# Tuning a nanobody against a TusA family sulfurtransferase

The target is a small sulfurtransferase of the TusA family from Heliorestis, and the binder is a 125-residue nanobody.

Target sequence: MPTHYIEVTPATDQLAILSDRIRELDRHDELVIIMDAKDAHQQDRVFEFLRLQGFDYQPQGSHDGNEYRVIAKRRFH

Starting nanobody: QVQLQESGGGLVQAGGSLRLSCAASGHTVSDLNMGWFRQAPGKEREFVGAILGSVGYTSYADSVKDRFTISRDNAKNTVYLEMNNLKPEDTAVYYCAATSDDFLVLEDPNEYDYWGQGTQVTVSS

Co-folded model of the target and the binder:
Amino acid sequence: MPTHYIEVTPATDQLAILSDRIRELDRHDELVIIMDAKDAHQQDRVFEFLRLQGFDYQPQGSHDGNEYRVIAKRRFH
Amino acid sequence: QVQLQESGGGLVQAGGSLRLSCAASGHTVSDLNMGWFRQAPGKEREFVGAILGSVGYTSYADSVKDRFTISRDNAKNTVYLEMNNLKPEDTAVYYCAATSDDFLVLEDPNEYDYWGQGTQVTVSS
Repeated sequence: MPTHYIEVTPATDQLAILSDRIRELDRHDELVIIMDAKDAHQQDRVFEFLRLQGFDYQPQGSHDGNEYRVIAKRRFH
Repeated sequence: QVQLQESGGGLVQAGGSLRLSCAASGHTVSDLNMGWFRQAPGKEREFVGAILGSVGYTSYADSVKDRFTISRDNAKNTVYLEMNNLKPEDTAVYYCAATSDDFLVLEDPNEYDYWGQGTQVTVSS
């Protein structure tokens, strides 16, 4: 069960990139999303996207406060 | 075309330290996902650690966690592997690897498109 990593930045259409990449995940795969800790609006948009796409997620701040990571897995129903 | 060149390997006694360098050309290191792998004789390449993207997120194999540190100097276009408290089990050829792909399984060598030639690290007891 591999863990896939992606960095998401505010400079691009980050939700379109995420939408494309989550199609590559198998049902049990783990996704780690790396984001800039300073951009709360981007973080909120990513959380809403994950919720709408059926993921459970666990946000985690970095040790040094520079990056923010989200661990996401598809919710089973 | 990305080219990677490792340096800094050598012979060191157990408990010692080394810093490896991976100089990149043909691409900016902050735009790459870069990994360190190692290979001991008769074994498969083993993931050591990685540094990702513009924010510089680092991840390490459990066997080297808290002893090894990956850092980056963007002005020199170089990634470093600082190895502390070295053990004979750390003896291997160390490789740096890179990909411009933004989506990867860090520990899988097949995810990386560019590889250096390797540098030997030998830890004597």

The site spans the target's N-terminal strand (T3 to E7), nearby strands carrying I34 and R69, and a helix bearing R21 and E24. The nanobody meets it with CDR2 and CDR3. Numbering is sequential along each chain, with no antibody scheme.

Every structure and outcome here is predicted, and none is measured. Each mutant is built on and compared with the template, the best design so far.

## 1. Y57V + L106Y

The binder's Y57, in CDR2, lies against target Y5, I34, E67 and R69 and hydrogen-bonds to R69. L106, in CDR3, also touches Y5. If you make both substitutions, predicted binding drops sharply.

No reliable pose emerges. Valine may be too short to replace the ring, or tyrosine may crowd target Y5.

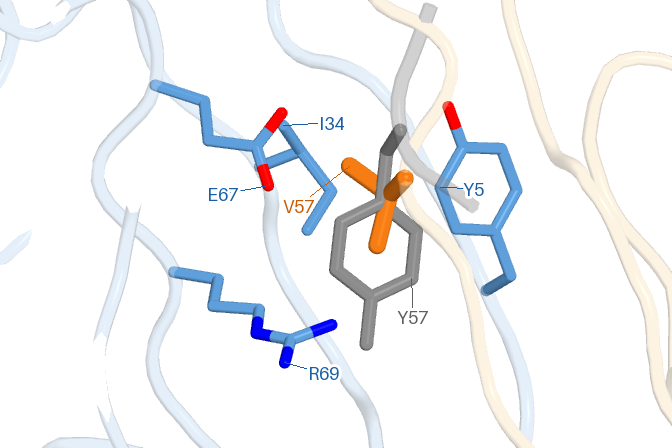
Y57V near target Y5, I34, E67 and R69, with the old side chain gray, the new one orange and target residues blue. These views use one predicted model apiece and draw its polar contacts as dashes; the discussion ignores those that don't recur across predictions.

## 2. S54T + F103L

In CDR2, S54 hydrogen-bonds to target E7 through backbone and side chain. In CDR3, F103 sits between strand and helix, against target H4, I6, R21, E24, L25 and L31. This variant is predicted to be better able to bind, and becomes the template.

T54 retains the hydroxyl and the bonds to E7. L103 keeps H4, I6, R21 and E24 but gives up L25 and L31. Leucine may fit more easily, or threonine may steady CDR2; the contacts alone don't explain the gain.

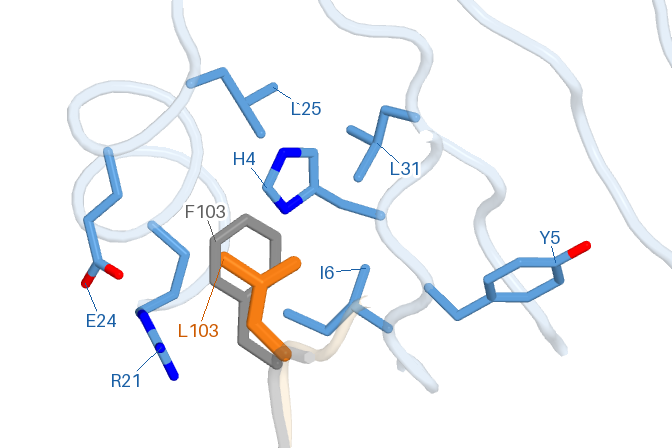
F103L among target H4, I6, R21, E24, L25 and L31.

## 3. D101E + L104F

The binder's D101 forms a salt bridge with target R21, while L104 makes a backbone-to-backbone hydrogen bond with target Y5. The predicted outcome is a large loss of affinity.

The complex no longer models convincingly. Glutamate preserves the charge but adds length, and phenylalanine adds bulk where the backbones pair. Either could misalign CDR3.

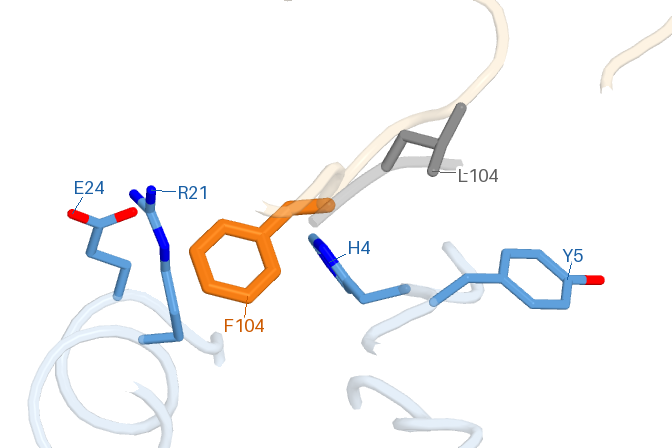
L104F with target H4, Y5, R21 and E24.

## 4. L103E + L104Y

The binder's L103 rests on target H4, I6, R21 and E24, and L104 pairs with the backbone of Y5. Make these substitutions and modelled binding goes down steeply.

The placement becomes uncertain. A carboxylate is probably costly beside the target's nonpolar I6 and acidic E24, even with R21 nearby, though the ring at 104 could also contribute.

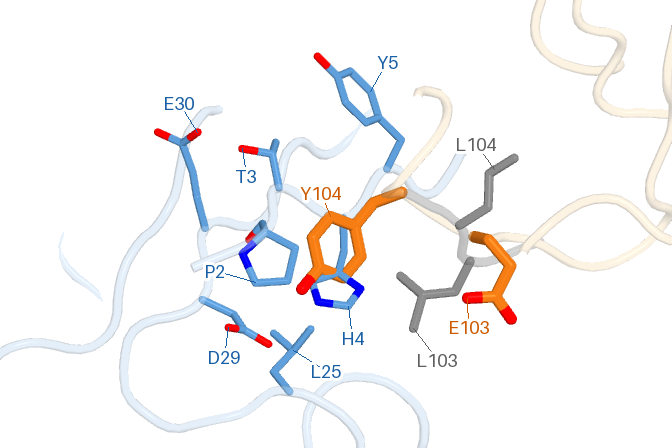
L103E + L104Y laid onto the template's pose, near target P2, H4, Y5 and L25.

## 5. L103N

Here only L103 changes, at its seat against target H4, I6, R21 and E24. The L103N variant is expected to be far less able to bind.

No dependable pose is found. Asparagine is close to leucine in shape but polar, which suggests that this pocket needs hydrophobic surface. An amide shielded from water needs hydrogen-bond partners to repay that cost.

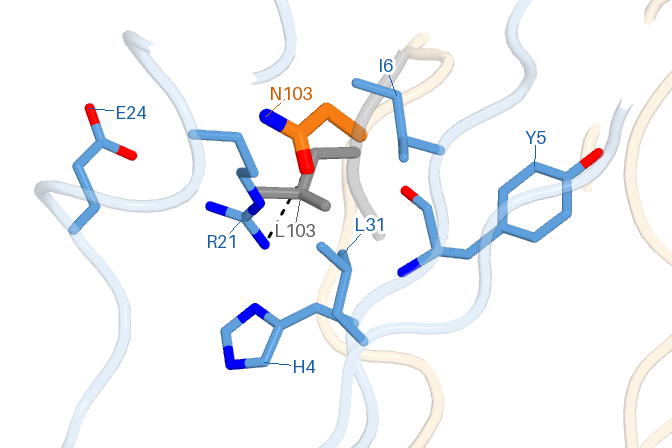
L103N among target H4, I6, R21, E24 and L31.

## 6. D101G

This substitution removes the binder side chain that bridges to target R21. The predicted result is a large loss of affinity.

The nanobody finds no settled position. The missing salt bridge may matter in this template, but glycine also frees the backbone and could loosen CDR3, so this doesn't establish that an acid is required.

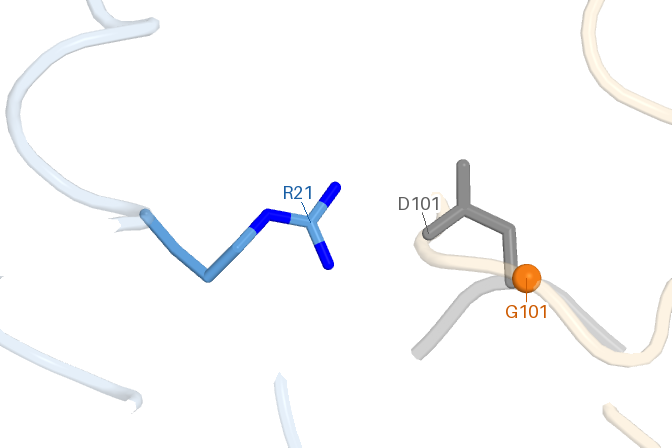
D101G laid onto the template's pose, beside target R21.

## 7. L52R + D101N

L52, in CDR2, leans on target Y5, and D101 pairs with target R21. If you make both changes, computed binding falls a long way.

There is no trustworthy pose to inspect. Arginine brings a long, charged side chain to a nonpolar contact, while asparagine neutralizes position 101. Their effects can't be separated.

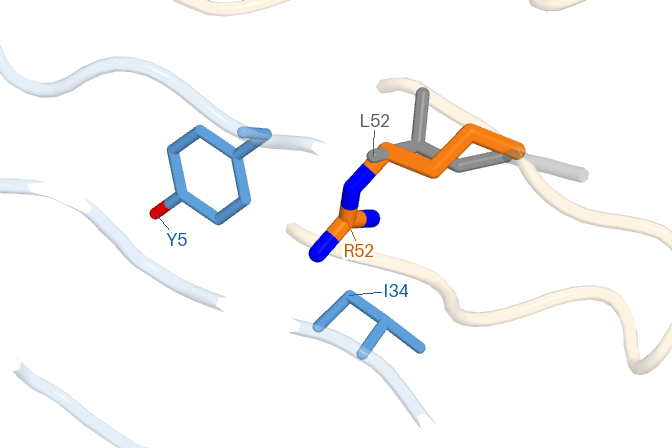
L52R laid onto the template's pose, near target Y5 and I34.

## 8. Y57D

The binder's Y57 covers target Y5, I34, E67 and R69, with a hydrogen bond to R69. The Y57D variant is predicted to be much less able to bind.

Its docking is unresolved. Aspartate could in principle pair with R69, but it removes a broad packing surface and brings negative charge near E67. As with valine, losing the ring is a plausible cause.

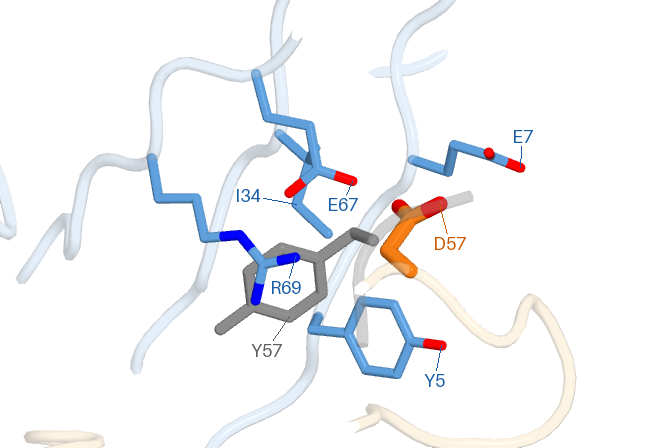
Y57D with target Y5, E7, I34, E67 and R69.

## 9. V55L

V55, in CDR2, touches target E7 and makes a backbone hydrogen bond to it. The predicted outcome is a gain of affinity, and V55L joins the template.

L55 keeps those interactions and extends to target T9, I34 and M35, so the longer side chain probably covers surface that valine cannot reach. The loop also adjusts: L52 moves from Y5 to E7, T54 trades its side-chain bond to E7 for packing, and G56 gains a backbone bond to E7.

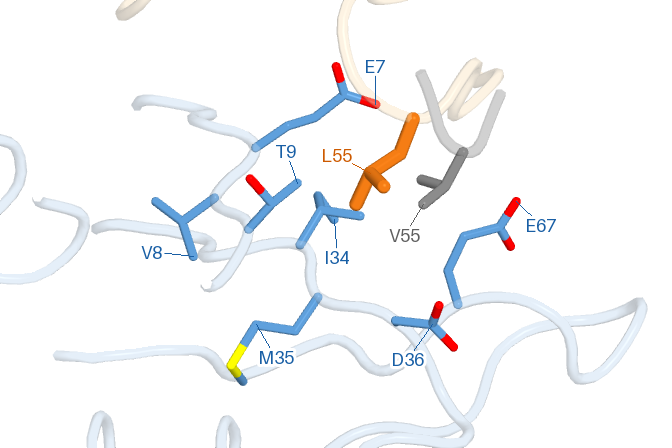
V55L near target E7, T9, I34 and M35.

## 10. L103F + L104I

In this template, L103 contacts target H4, I6 and R21, and L104 bonds to the backbone of Y5. With these substitutions, predicted binding goes down.

F103 additionally reaches L18, L25 and L31, and I104 keeps the backbone bond, but CDR2 loses some of its hold on E7. The result fits a preference for leucine at 103, although β-branched isoleucine at 104 could be responsible. Touching more residues need not mean fitting better.

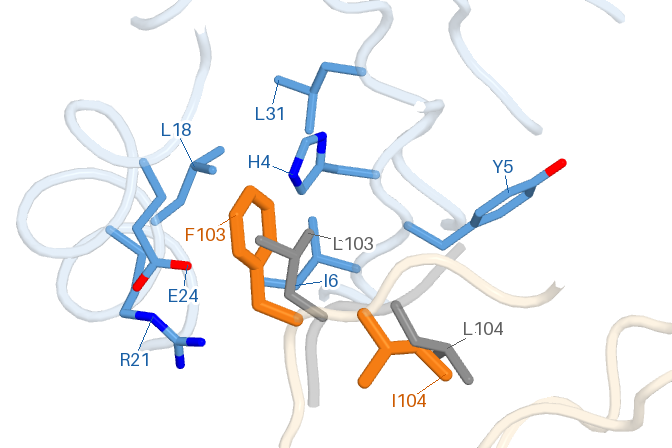
L103F + L104I among target H4, Y5, I6, L18, R21, L25 and L31.

## 11. G53L + L55G

The binder's G53 and L55 both make backbone hydrogen bonds to target E7, and L55 also lies against E7, T9, I34 and M35. This variant is expected to be far less able to bind.

Both positions keep their backbone bonds, but the packing at 55 vanishes, L53 adds none, and Y57 loses a backbone bond to E7. Removing the useful leucine probably hurts, and replacing glycine at 53 may also strain the loop.

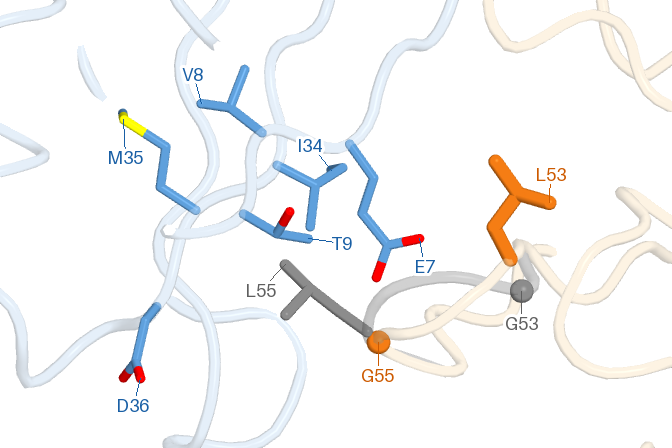
G53L + L55G near target E7, T9, I34 and M35.

## 12. L52V + L103E

The binder's L52 now touches target E7, while L103 sits against H4, I6 and R21. The computed outcome is a large loss of affinity.

No credible complex forms. Valine shortens the reach from 52, but the likelier cause is glutamate at 103, given how asparagine fares there alone.

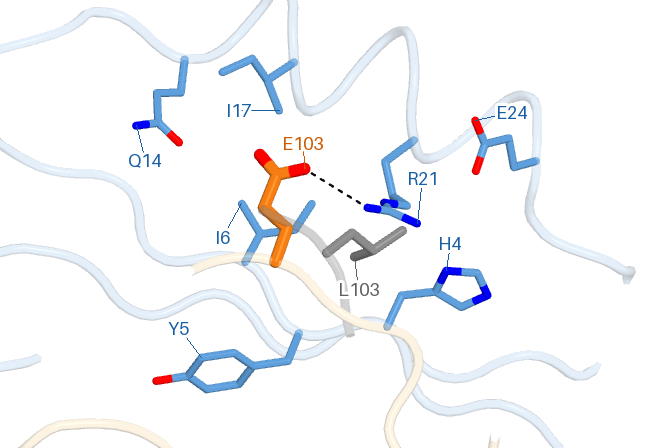
L103E near target H4, I6, I17, R21 and E24.

## 13. Y57F + D101R

Y57 lies on target Y5, I34, E67 and R69, hydrogen-bonding to R69 and, through the backbone, to E7. D101 has no consistent target contact in this template. If you make both substitutions, predicted binding goes up, and this becomes the template.

F57 keeps the packing without either hydrogen bond, suggesting that the ring matters more than the hydroxyl. R101 only grazes target E24, though its charge may suit that acid. In CDR2, L52 returns to Y5, T54 regains its side-chain bond to E7 and L55 reaches D36, while some other E7 contacts go. Neither substitution can be credited alone.

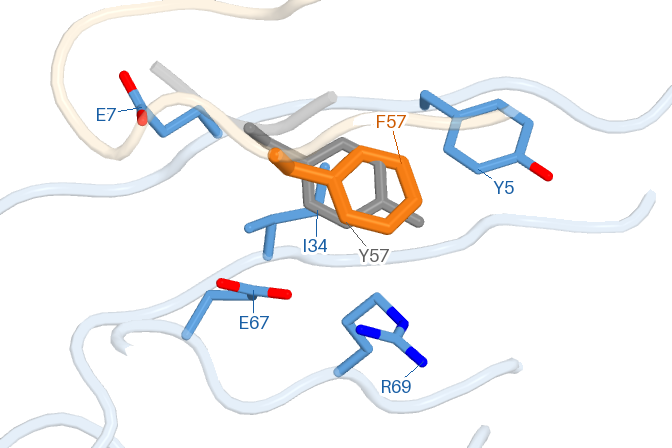
Y57F with target Y5, E7, I34, E67 and R69.

## 14. R101K

The binder's R101 just brushes target E24. The R101K variant is predicted to be less able to bind.

K101 sits near the like-charged target R21. The binder's D102 loses its salt bridge and packing with R21 and touches I17 instead, while L103 trades E24 for L18. Where the positive charge lands seems to matter, with lysine disturbing the neighboring ion pair.

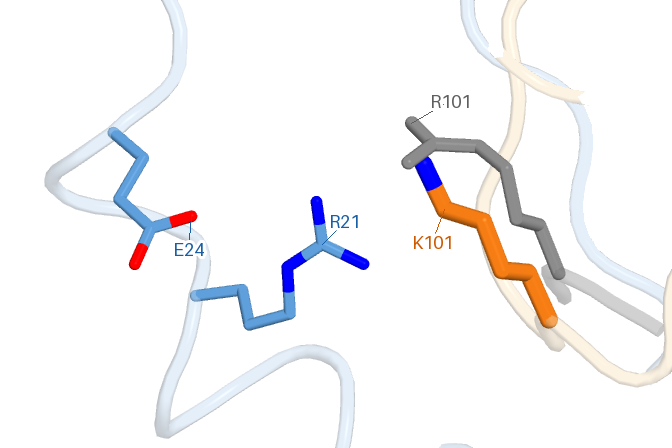
R101K beside target R21 and E24.

## 15. V105T

V105, in CDR3, rests against target P2 and H4. The predicted outcome is a loss of affinity.

T105 hydrogen-bonds to H4 but loses the packing. Since the two side chains are nearly the same shape, the likely lesson is that a methyl serves better here than a hydroxyl.

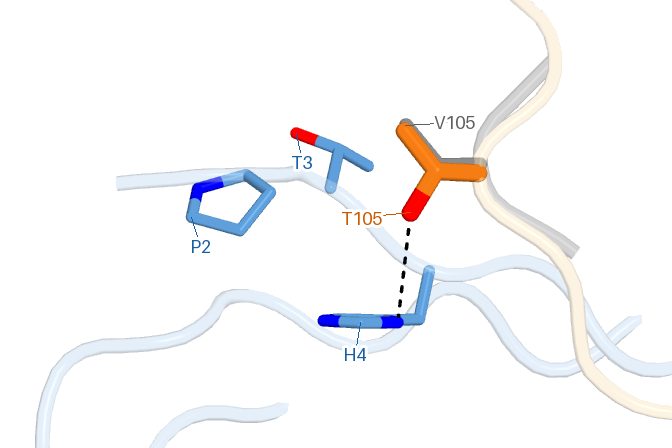
V105T near target P2, T3 and H4.

## 16. L52F + L55F

The binder's L52 touches target Y5. L55 contacts E7, I34, M35 and D36, with a backbone bond to E7. Put phenylalanine at both positions and modelled binding goes down.

F52 spreads over Y5, I6 and E7. F55 keeps the backbone bond and D36 but turns from I34 and M35 toward N66 and E67, and the binder's D102 loses contact with I6. Trading nonpolar neighbors for polar ones at 55 may explain the loss, though F52 could share the blame.

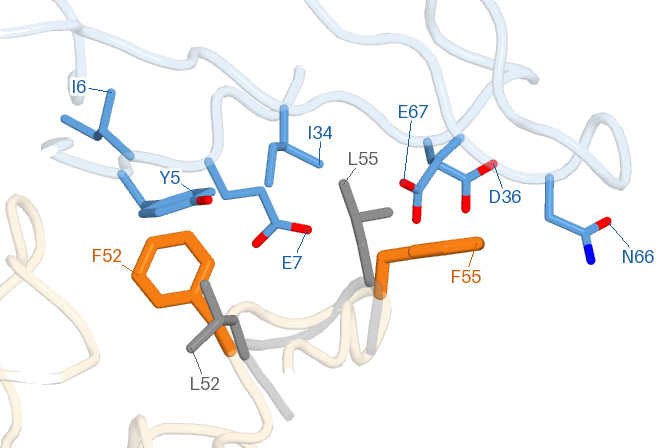
L52F + L55F near target Y5, E7, I34, D36, N66 and E67.

## 17. L103I + L106Y

The binder's L103 contacts target H4, I6, R21 and E24, and L106 leans on Y5. This variant is expected to be much less able to bind.

No clear pose remains. Isoleucine's branching may suit the pocket poorly, but L106Y also appears in mutant 1, so crowding at Y5 is just as plausible.

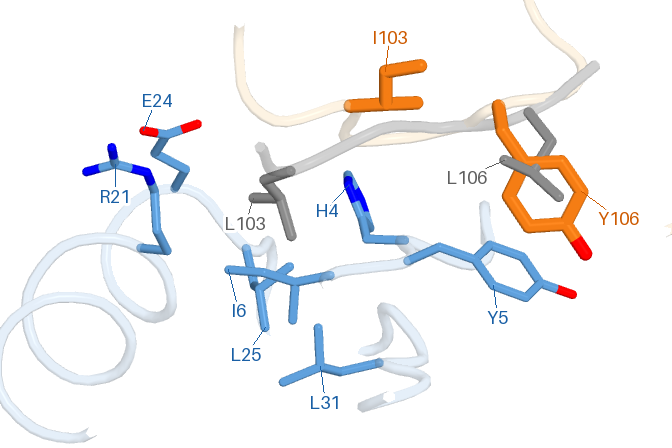
L103I + L106Y laid onto the template's pose, near target H4, Y5, I6, R21 and E24.

## The final design and what the target wants

The best design is mutant 13, carrying S54T + V55L + Y57F + D101R + F103L. It is predicted to bind far better than the starting nanobody, with a confidently modelled interface.

Final sequence: QVQLQESGGGLVQAGGSLRLSCAASGHTVSDLNMGWFRQAPGKEREFVGAILGTLGFTSYADSVKDRFTISRDNAKNTVYLEMNNLKPEDTAVYYCAATSRDLLVLEDPNEYDYWGQGTQVTVSS

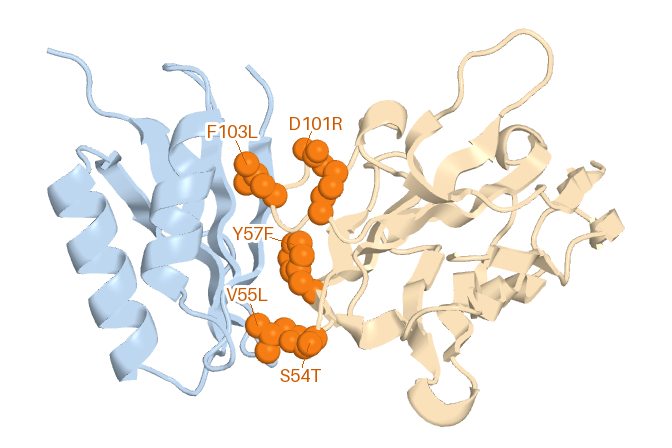
The final complex, with the target pale blue, the binder pale orange and side chains that differ from the start as orange spheres.

The predictions favor a binder that holds the target's N-terminal strand through backbone hydrogen bonds, from 104 to target Y5 and from 54 and 55 to target E7, with nonpolar packing around them. In CDR2, that means leucine at 55 reaching target I34 and M35, and an aromatic ring at 57 across Y5, I34, E67 and R69. Threonine at 54 keeps a hydroxyl for E7.

In CDR3, they favor a hydrophobic residue at 103, with leucine the best supported, and valine at 105 against target P2 and H4. D102, never substituted, supplies the salt bridge to target R21, and arginine suits 101 better than lysine. The leucines at 52, 104 and 106 are sensible to keep, though they are only ever changed alongside other positions.

The modelled results argue against polar residues at 103 and 105, small residues at 57, and glycine at 101. Extra aromatic bulk at 52, 55, 104 or 106 appears only in mutants predicted to bind less well.